Student: How does a binder grip a mostly helical site where nonpolar side chains lie between acidic residues at one end and basic residues at the other? The target is a lytic transglycosylase domain-containing protein from Mesorhizobium sp., possibly just one domain of it.

Target sequence: MLISSSLCLLLCAGCTTTQPPKVVVKYVTVERHIPASLIRPPPPGWSKPGGPEITADFIERGDVNETALRVCTAQIRKIAEWDRQ

Starting nanobody: EVQLQASGGGLVQAGGSLRLSCAASGRIRRFSAMAWFRQAPGKEREFVTAIFLLDGRTSYTDSVKGRFTISRDNAKNTVYLEMNSLKPEDTAVYYCATGIDYTDDGVLLPSDVDYWGQGTQVTVSS

Structure prediction before any mutation:
Amino acid sequence: MLISSSLCLLLCAGCTTTQPPKVVVKYVTVERHIPASLIRPPPPGWSKPGGPEITADFIERGDVNETALRVCTAQIRKIAEWDRQ
Amino acid sequence: EVQLQASGGGLVQAGGSLRLSCAASGRIRRFSAMAWFRQAPGKEREFVTAIFLLDGRTSYTDSVKGRFTISRDNAKNTVYLEMNSLKPEDTAVYYCATGIDYTDDGVLLPSDVDYWGQGTQVTVSS
């Protein structure tokens, strides 16, 4: 009687080791925040009340606006680089 | 086509003050920044301070914050460096520079400089 019960328990123990493990997928939200230095407001363009009036105003507008475009372009390029990381 | 003339250097005792000037000729508005660099003997040229011509913001290296002030006059072609509480470690040749700021931290790199001025010697004795 006792020998038969012990043998059954050993056989049942082997059945519990064949079950495959469950795979649990966990999703972790990773938030990326752009550095504040990369989202600094764009530089102002040239401005004068009443607009340009003399030749010097037109030259200065061209120089200031081209410089502002170059700065803004470089900033956008740095943002794009950051995003590719 | 832009020329930068730095002046105002000299010998001063520790704790003293100096004012450097950088007069620009030409179309300075083609550049985003005017800056001061310095080079001590045996060291590389280092950034000190800049003023950004489009928006007027300023940037300072940590070792000069609270002691040095960069400013620009209303004529827009001259930049000043007020140096207060001078220390012997401030001894260097000071260079005015102009260029386009491509960094996001407000530091003008030497590689971003388009025009360098002649240096002016600042010597701080102990």
């Amino acid at each position: 009687m006792l020998i038969s019960s012990s043998l059954c328990l050993l056989l049942c123990a082997g059945c519990t080791t064949t079950q495959p493990p469950k795979v649990v997928v966990k999703y972790v939200t990773v938030e990326r925040h752009i550095p504040a230095s990369l989202i600094r407001p764009p530089p102002p363009g040239w401005s004068k009340p009443g607009g340009p009036e003399i030749t010097a105003d037109f030259i200065e507008r061209g120089d200031v606006n081209e410089t502002a475009l170059r700065v803004c372009t470089a900033q956008i390029r740095k943002i794009a680089e950051w995003d590719r990381q | 086509e832009v020329q930068l003339q730095a002046s105002g250097g000299g010998l001063v005792q520790a704790g003293g003050s100096l004012r450097l000037s950088c007069a620009a000729s030409g179309r300075i508005r083609r550049f985003s920044a005017m800056a001061w660099f310095r080079q001590a003997p045996g060291k590389e040229r280092e950034f000190v301070t800049a003023i950004f011509l489009l928006d007027g913001r300023t940037s300072y290296t940590d070792s000069v914050k609270g002691r040095f002030t960069i400013s620009r006059d209303n004529a827009k072609n001259t930049v000043y460096l007020e140096m207060n509480s001078l220390k012997p470690e401030d001894t260097a040749v000071y260079y005015c520079a102009t260029g386009i700021d491509y960094t996001d931290d407000g530091v003008l790199l030497p590689s971003d400089v388009d025009y360098w001025g002649q240096g002016t010697q600042v010597t701080v004795s102990s």

Tutor: It has to cover nonpolar surface while accommodating both kinds of charge. Every structure and outcome here comes from prediction, and none is measured.

Numbering runs sequentially along each chain. In the binder's CDR1 loop, Arg27, Arg29 and Arg30 meet the target helix from Ile59 to Thr67. In CDR2, Leu54 rests on target Pro43, Thr67 and Ala68, and Arg57 lies beside target Arg40. CDR3 reaches target Ser37, Leu38, Arg70, Ala74 and Lys78.

Student: What happens on changing the binder's arginine 27 to glutamate and isoleucine 100 to tyrosine?

Tutor: Predicted affinity decreases sharply. In the parent sequence, Arg27 lies against target Ile59 and forms a salt bridge with Asp63, while Ile100 leans on target Arg70. The mutant has no reliable placement, so repulsion between Glu27 and target Asp63 is only an inference.

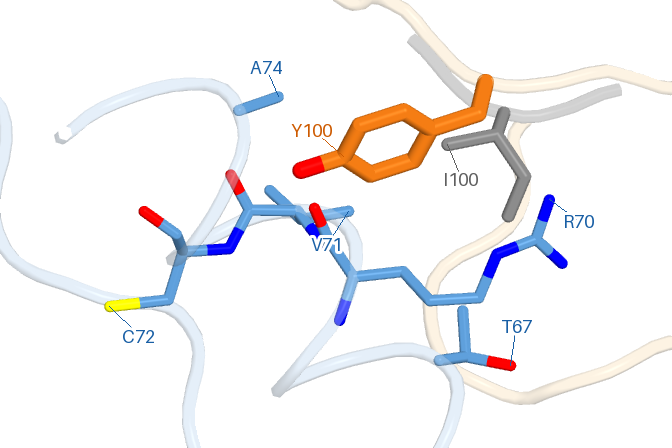
Isoleucine 100 to tyrosine is overlaid on the parent pose near target Arg70 and Val71, with the old side chain gray, the new one orange and target residues blue. Each close-up shows one of several predicted models, with close polar atoms joined by dashes; the description keeps to bonds found in a majority of the models.

Student: And phenylalanine 31 to leucine with isoleucine 100 to arginine?

Tutor: That is computed to be unfavorable. Position 31 only grazes target Thr67 either way. Arg100 makes a backbone hydrogen bond to target Arg70 but brings like charges together, and binder Tyr102 loses its contacts with target Arg70 and Ala74. These costs may outweigh the salt bridges gained elsewhere.

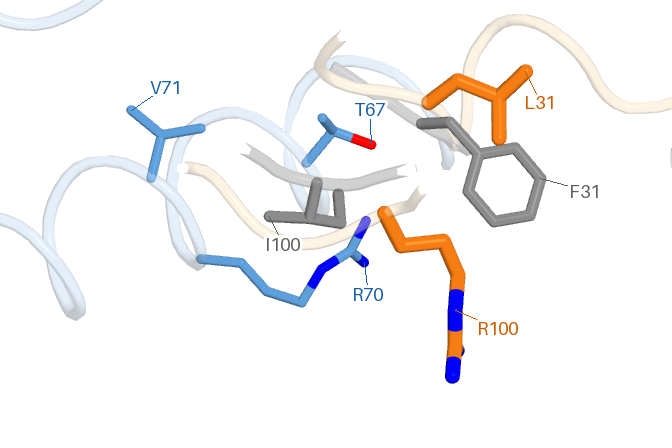
Isoleucine 100 to arginine and phenylalanine 31 to leucine appear with target Thr67, Arg70 and Val71.

Student: What about arginine 27 to glycine and leucine 54 to isoleucine?

Tutor: Predicted affinity decreases greatly, and no dependable complex emerges. Glycine cannot keep the salt bridge to target Asp63, and isoleucine branches nearer the backbone than leucine, which may alter the fit against target Thr67.

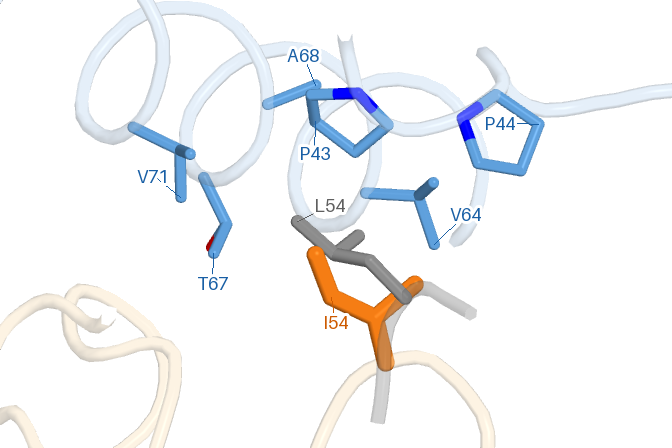
Leucine 54 to isoleucine is shown among target Pro43, Thr67 and Ala68.

Student: How do aspartate 55 to glutamate and isoleucine 100 to valine fare?

Tutor: Predicted affinity decreases. Position 55 stays at the margin near target Pro44, and Val100 still meets target Arg70. Binder Tyr102 gains target Val71 but loses Ala74 and its hydrogen bond to Arg70, possibly a poor exchange.

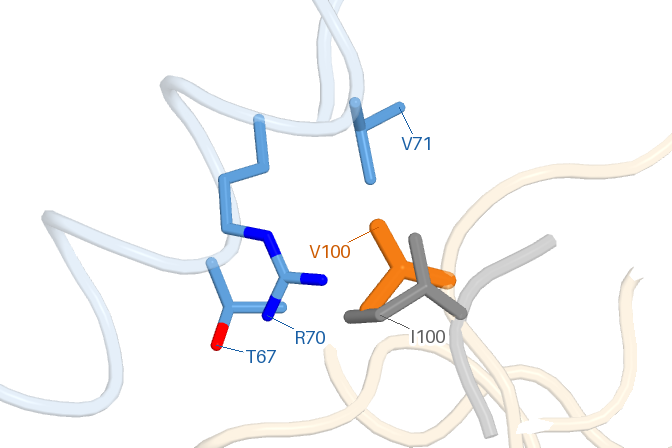
Isoleucine 100 to valine sits beside target Thr67, Arg70 and Val71.

Student: Leucine 54 to glycine, together with aspartate 101 to asparagine?

Tutor: The pair is computed to be strongly unfavorable, leaving the binding mode uncertain. Glycine removes the side chain that covers target Pro43, Thr67 and Ala68. Binder Asp101 only brushes target Val71 in the parent, though its charge could still matter.

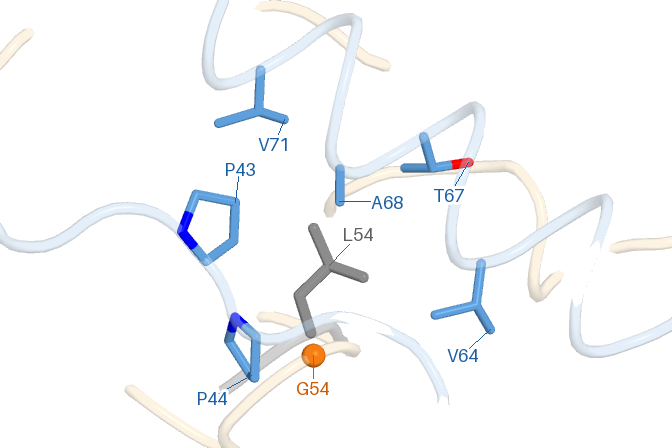
Leucine 54 to glycine is overlaid on the parent pose near target Pro43, Thr67 and Ala68.

Student: Suppose aspartate 101 to asparagine comes with phenylalanine 31 to tyrosine instead.

Tutor: There is a large decrease in predicted affinity, with no trustworthy pose. The original residues hardly reach target Val71 and Thr67, so their contacts do not explain it.

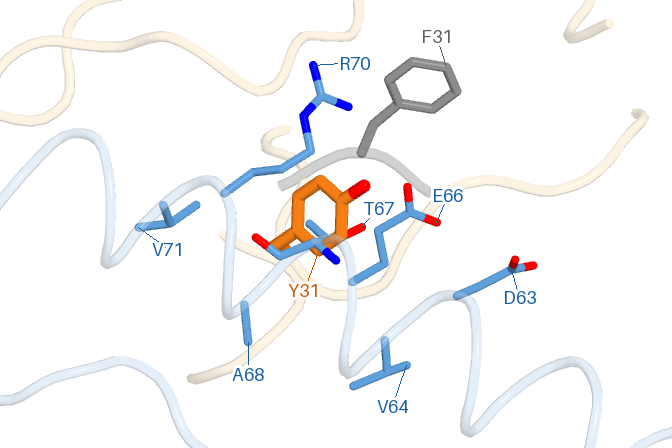
Phenylalanine 31 to tyrosine is overlaid on the parent pose by the target helix around Thr67.

Student: What of arginine 27 to glutamate plus arginine 29 to tyrosine?

Tutor: Predicted affinity decreases steeply, and the mutant cannot be placed with confidence. The two arginines pair with target Asp63 and Glu60, respectively. Removing both positive charges and adding a negative one probably suits this acidic patch badly.

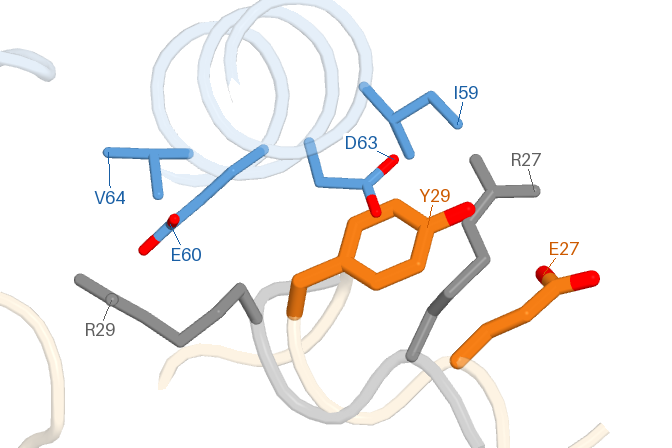
Arginine 27 to glutamate and arginine 29 to tyrosine are overlaid on the parent pose near target Glu60 and Asp63.

Student: And leucine 54 to isoleucine with arginine 57 to glutamate?

Tutor: This mutant is computed to be unfavorable. Glu57 replaces a like-charge encounter with a salt bridge to target Arg40, which ought to help. Ile54, however, loses target Thr67 and picks up Pro44, a shift that may cost more than the bridge returns.

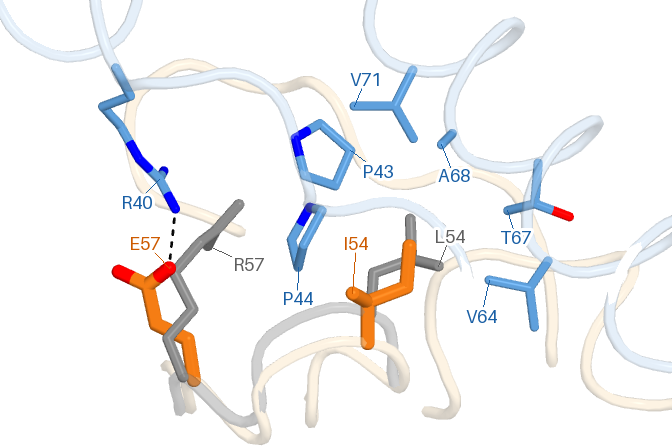
Leucine 54 to isoleucine and arginine 57 to glutamate appear with target Arg40, Pro43, Pro44 and Thr67.

Student: What does arginine 29 to proline do alongside leucine 54 to isoleucine?

Tutor: Predicted affinity decreases markedly, with no settled pose. Arg29 pairs with target Glu60, covers Val64 and makes a backbone hydrogen bond to Thr67. Proline lacks both the charge and the backbone NH and may reshape CDR1, though Ile54 could share responsibility.

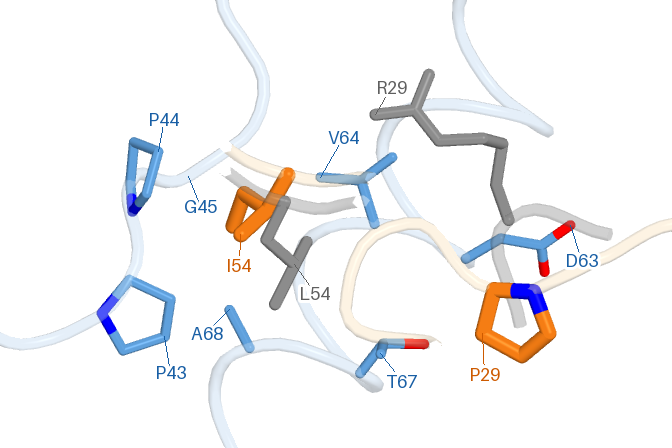
Arginine 29 to proline and leucine 54 to isoleucine are overlaid on the parent pose near target Pro43, Val64 and Thr67.

Student: How about arginine 29 to tyrosine and isoleucine 100 to glutamine?

Tutor: Predicted affinity increases, and this becomes the parent sequence. Tyr29 gives up the salt bridge but lies against target Glu60 and Val64, keeping the backbone bond to Thr67. Gln100 still rests on target Arg70, perhaps a better neighbor for a neutral polar side chain. Binder Asp104 gains a salt bridge to target Lys78, while Tyr102 loses its hydrogen bond to target Arg70. Neither substitution can be credited alone.

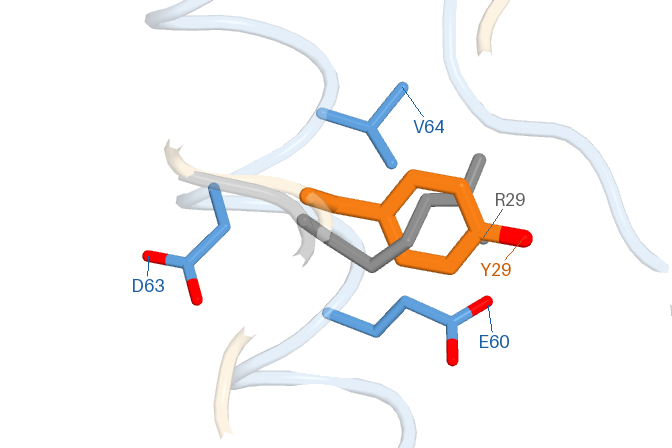
Arginine 29 to tyrosine faces target Glu60, Asp63 and Val64.

Student: What follows from returning tyrosine 29 to arginine and changing threonine 103 to glutamate?

Tutor: Predicted affinity is essentially unchanged, so the parent sequence stays. Arg29 regains its bridge to target Glu60. Glu103 pairs with target Lys78, which threonine only skims, but binder Asp104 switches its bridge from that lysine to target Arg40. Extra charge pairs need not bring a net gain.

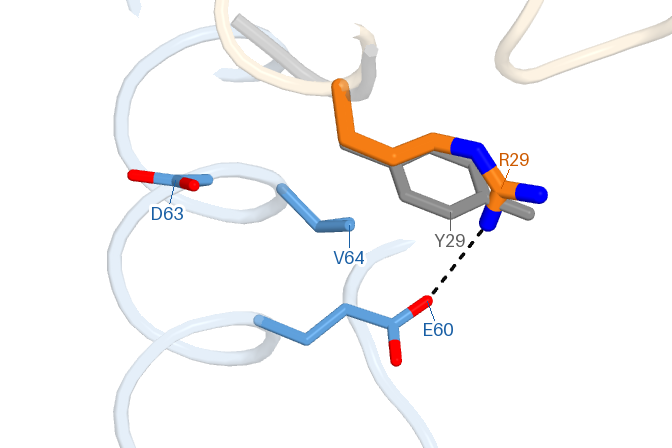
Tyrosine 29 to arginine is drawn against target Glu60, Asp63 and Val64.

Student: Leucine 54 to glutamate, with arginine 57 to lysine?

Tutor: That is computed to be highly unfavorable. Leu54 covers target Pro43, Val64, Thr67 and Ala68 in this parent, whereas Glu54 meets only Pro44. Lys57 leaves target Arg40 and finds no lasting partner. A carboxylate is probably ill suited to the largely nonpolar patch.

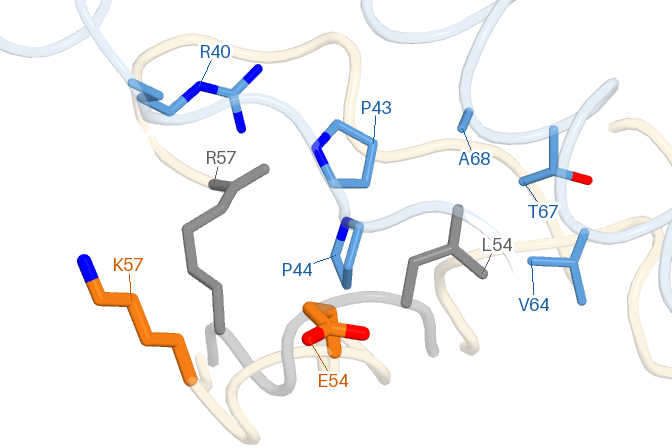
Leucine 54 to glutamate and arginine 57 to lysine appear near target Arg40, Pro43, Pro44 and Val64.

Student: And tyrosine 102 to leucine with threonine 103 to isoleucine?

Tutor: The pair is computed to be favorable, and both join the parent sequence. Position 102 makes little contact before or after. Ile103, unlike the threonine, settles against target Val71, Ala74, Gln75 and Lys78, plausibly burying more nonpolar surface, though its effect is not isolated. Binder Asp104 moves its salt bridge to target Arg40, and Asp105 takes over target Lys78.

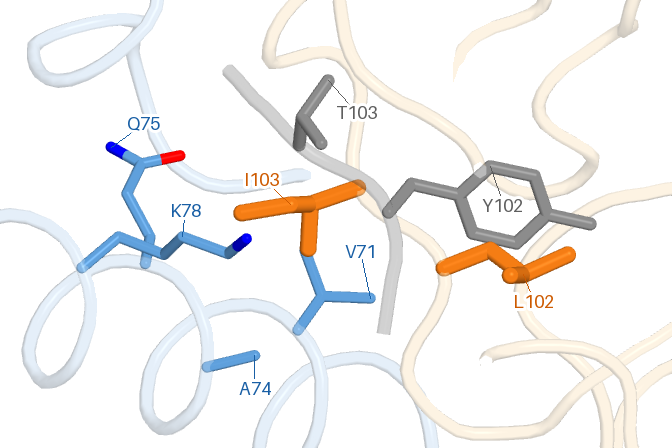
Threonine 103 to isoleucine and tyrosine 102 to leucine appear by target Val71, Ala74, Gln75 and Lys78, with the old binder overlaid on the new pose.

Student: What about arginine 27 to asparagine and aspartate 101 to proline?

Tutor: Predicted affinity decreases sharply, and no credible pose remains. In the current parent, Arg27 bridges to target Asp63 and Asp101 to target Arg70. Both binder charges disappear, and proline may also distort CDR3.

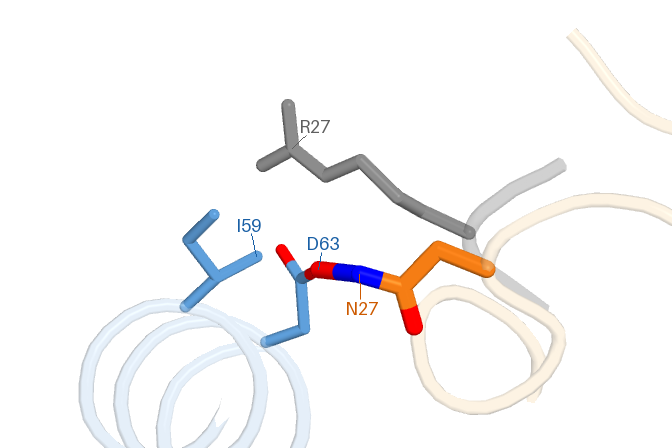
Arginine 27 to asparagine is shown with target Ile59 and Asp63.

Student: How does phenylalanine 31 to tyrosine fare with aspartate 105 to glycine?

Tutor: It is computed to be strongly unfavorable. Tyr31 makes fuller contact with target Thr67, but Gly105 forfeits the bridge to target Lys78 and merely brushes Arg40. The lost charge or a looser loop could be responsible, as could Tyr31, which also appears in an earlier unfavorable mutant.

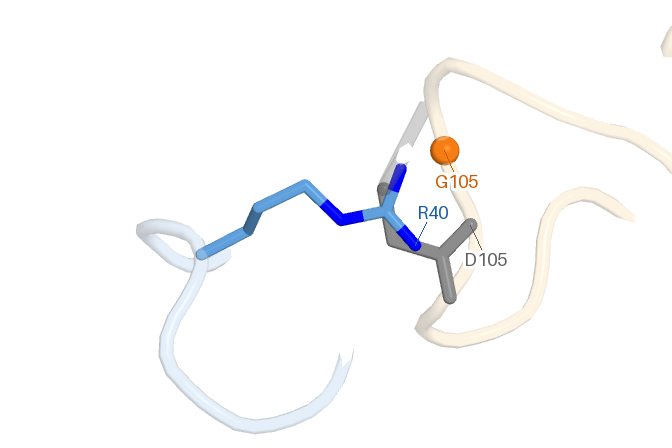
Aspartate 105 to glycine lies near target Arg40, with the old binder overlaid on the new pose.

Student: Arginine 27 to tryptophan, plus aspartate 105 to asparagine?

Tutor: Predicted affinity decreases greatly. Trp27 holds neither target Ile59 nor Asp63, and Asn105 only skims target Lys78 and its surroundings. Asparagine keeps roughly aspartate's shape without its charge, so losing two salt bridges is a plausible cause.

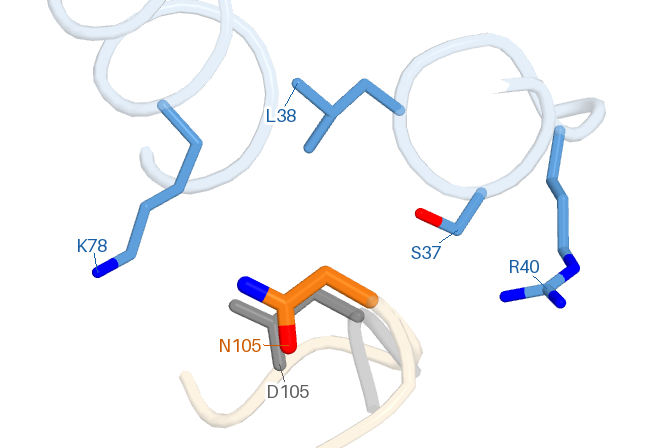
Aspartate 105 to asparagine is drawn among target Ser37, Leu38, Arg40 and Lys78.

Student: What comes of arginine 30 to leucine and leucine 54 to isoleucine?

Tutor: A large decrease in predicted affinity. Leu30 keeps the contacts with target Asp63 and Thr67, but Ile54 trades target Thr67 and Ala68 for Pro44, and binder Arg27 slips off target Ile59. Poorer fit and less positive charge near the acidic patch may both contribute.

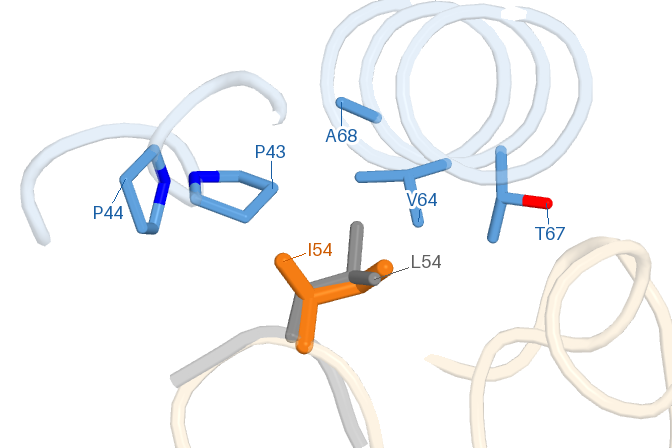
Leucine 54 to isoleucine appears with target Pro43, Pro44, Val64, Thr67 and Ala68.

Student: And arginine 27 to tyrosine with leucine 102 to proline?

Tutor: Predicted affinity decreases. Tyr27 scarcely reaches target Asp63, so that salt bridge goes. Position 102 stays peripheral, yet CDR3 contacts rearrange: despite new polar bonds, Ile103 loses target Val71 and Gln100 loses target Arg70. Proline may be acting through the loop's shape.

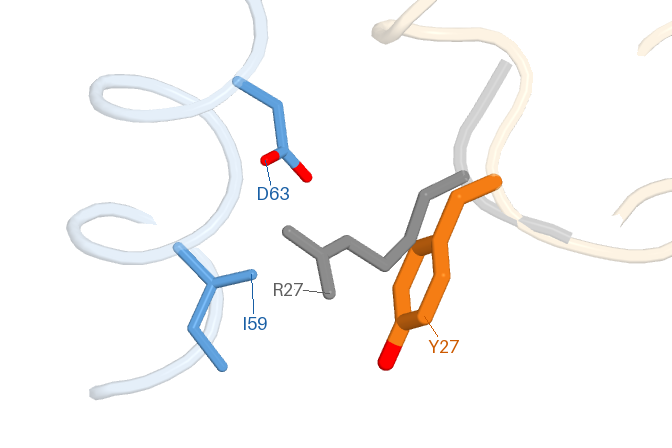
Arginine 27 to tyrosine sits near target Ile59 and Asp63.

Student: What about arginine 27 to phenylalanine and aspartate 101 to leucine?

Tutor: Together they are computed to be very unfavorable. Phe27 only grazes target Ile59 and Asp63, and Leu101 touches target Arg70 without pairing with its charge. Nonpolar bulk apparently cannot replace these two salt bridges.

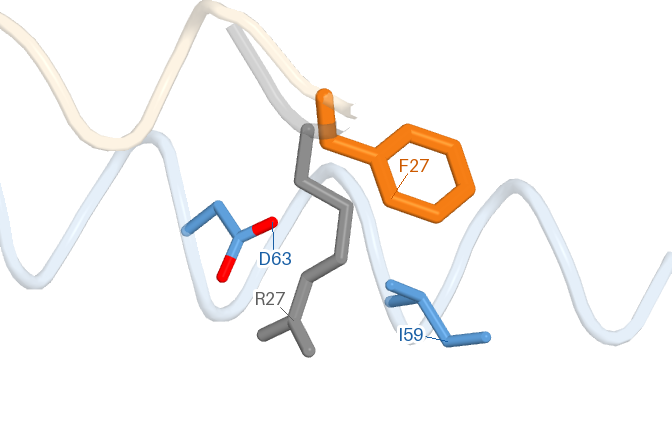
Arginine 27 to phenylalanine is drawn beside target Ile59 and Asp63.

Student: Which design comes out best overall?

Tutor: The one carrying arginine 29 to tyrosine, isoleucine 100 to glutamine, tyrosine 102 to leucine and threonine 103 to isoleucine. Its predicted affinity is far above that of the starting nanobody, though confidence in the modelled interface is moderate.

Its sequence: EVQLQASGGGLVQAGGSLRLSCAASGRIYRFSAMAWFRQAPGKEREFVTAIFLLDGRTSYTDSVKGRFTISRDNAKNTVYLEMNSLKPEDTAVYYCATGQDLIDDGVLLPSDVDYWGQGTQVTVSS

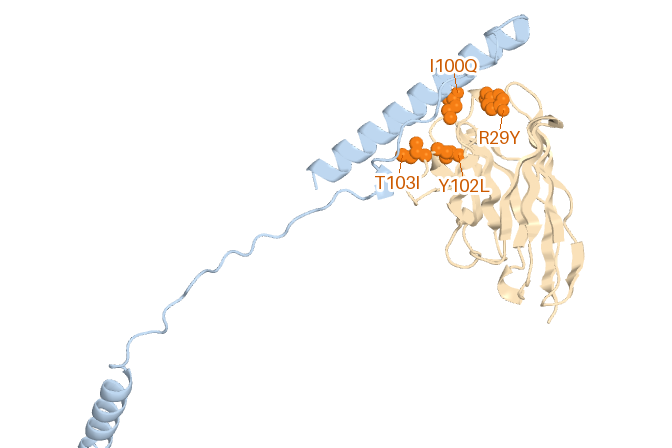
The whole final complex shows the target in pale blue and the binder in pale orange, with side chains that differ from the start as orange spheres.

Student: So what does this target want from a binder?

Tutor: The predictions favor matched charges around well-fitted nonpolar contacts, although paired substitutions make each assignment an inference. At the acidic end, they favor binder Arg27 against target Ile59 and Asp63, with Arg30 alongside and tyrosine or arginine at position 29 covering target Val64. They favor Leu54 on the patch formed by target Pro43, Val64, Thr67 and Ala68, and Ile103, accompanied by Leu102, on the target helix around Val71 and Ala74. For the basic residues, they favor neutral Gln100 beside target Arg70, and binder Asp101, Asp104 and Asp105 paired with target Arg70, Arg40 and Lys78, respectively.

They argue against replacing binder Arg27, neutralizing Asp101 or Asp105, putting a positive charge at position 100, or introducing proline into CDR1 or CDR3 at the positions tried. Shape also seems to count as much as hydrophobicity: every mutant that replaces Leu54, even with isoleucine, has lower predicted affinity.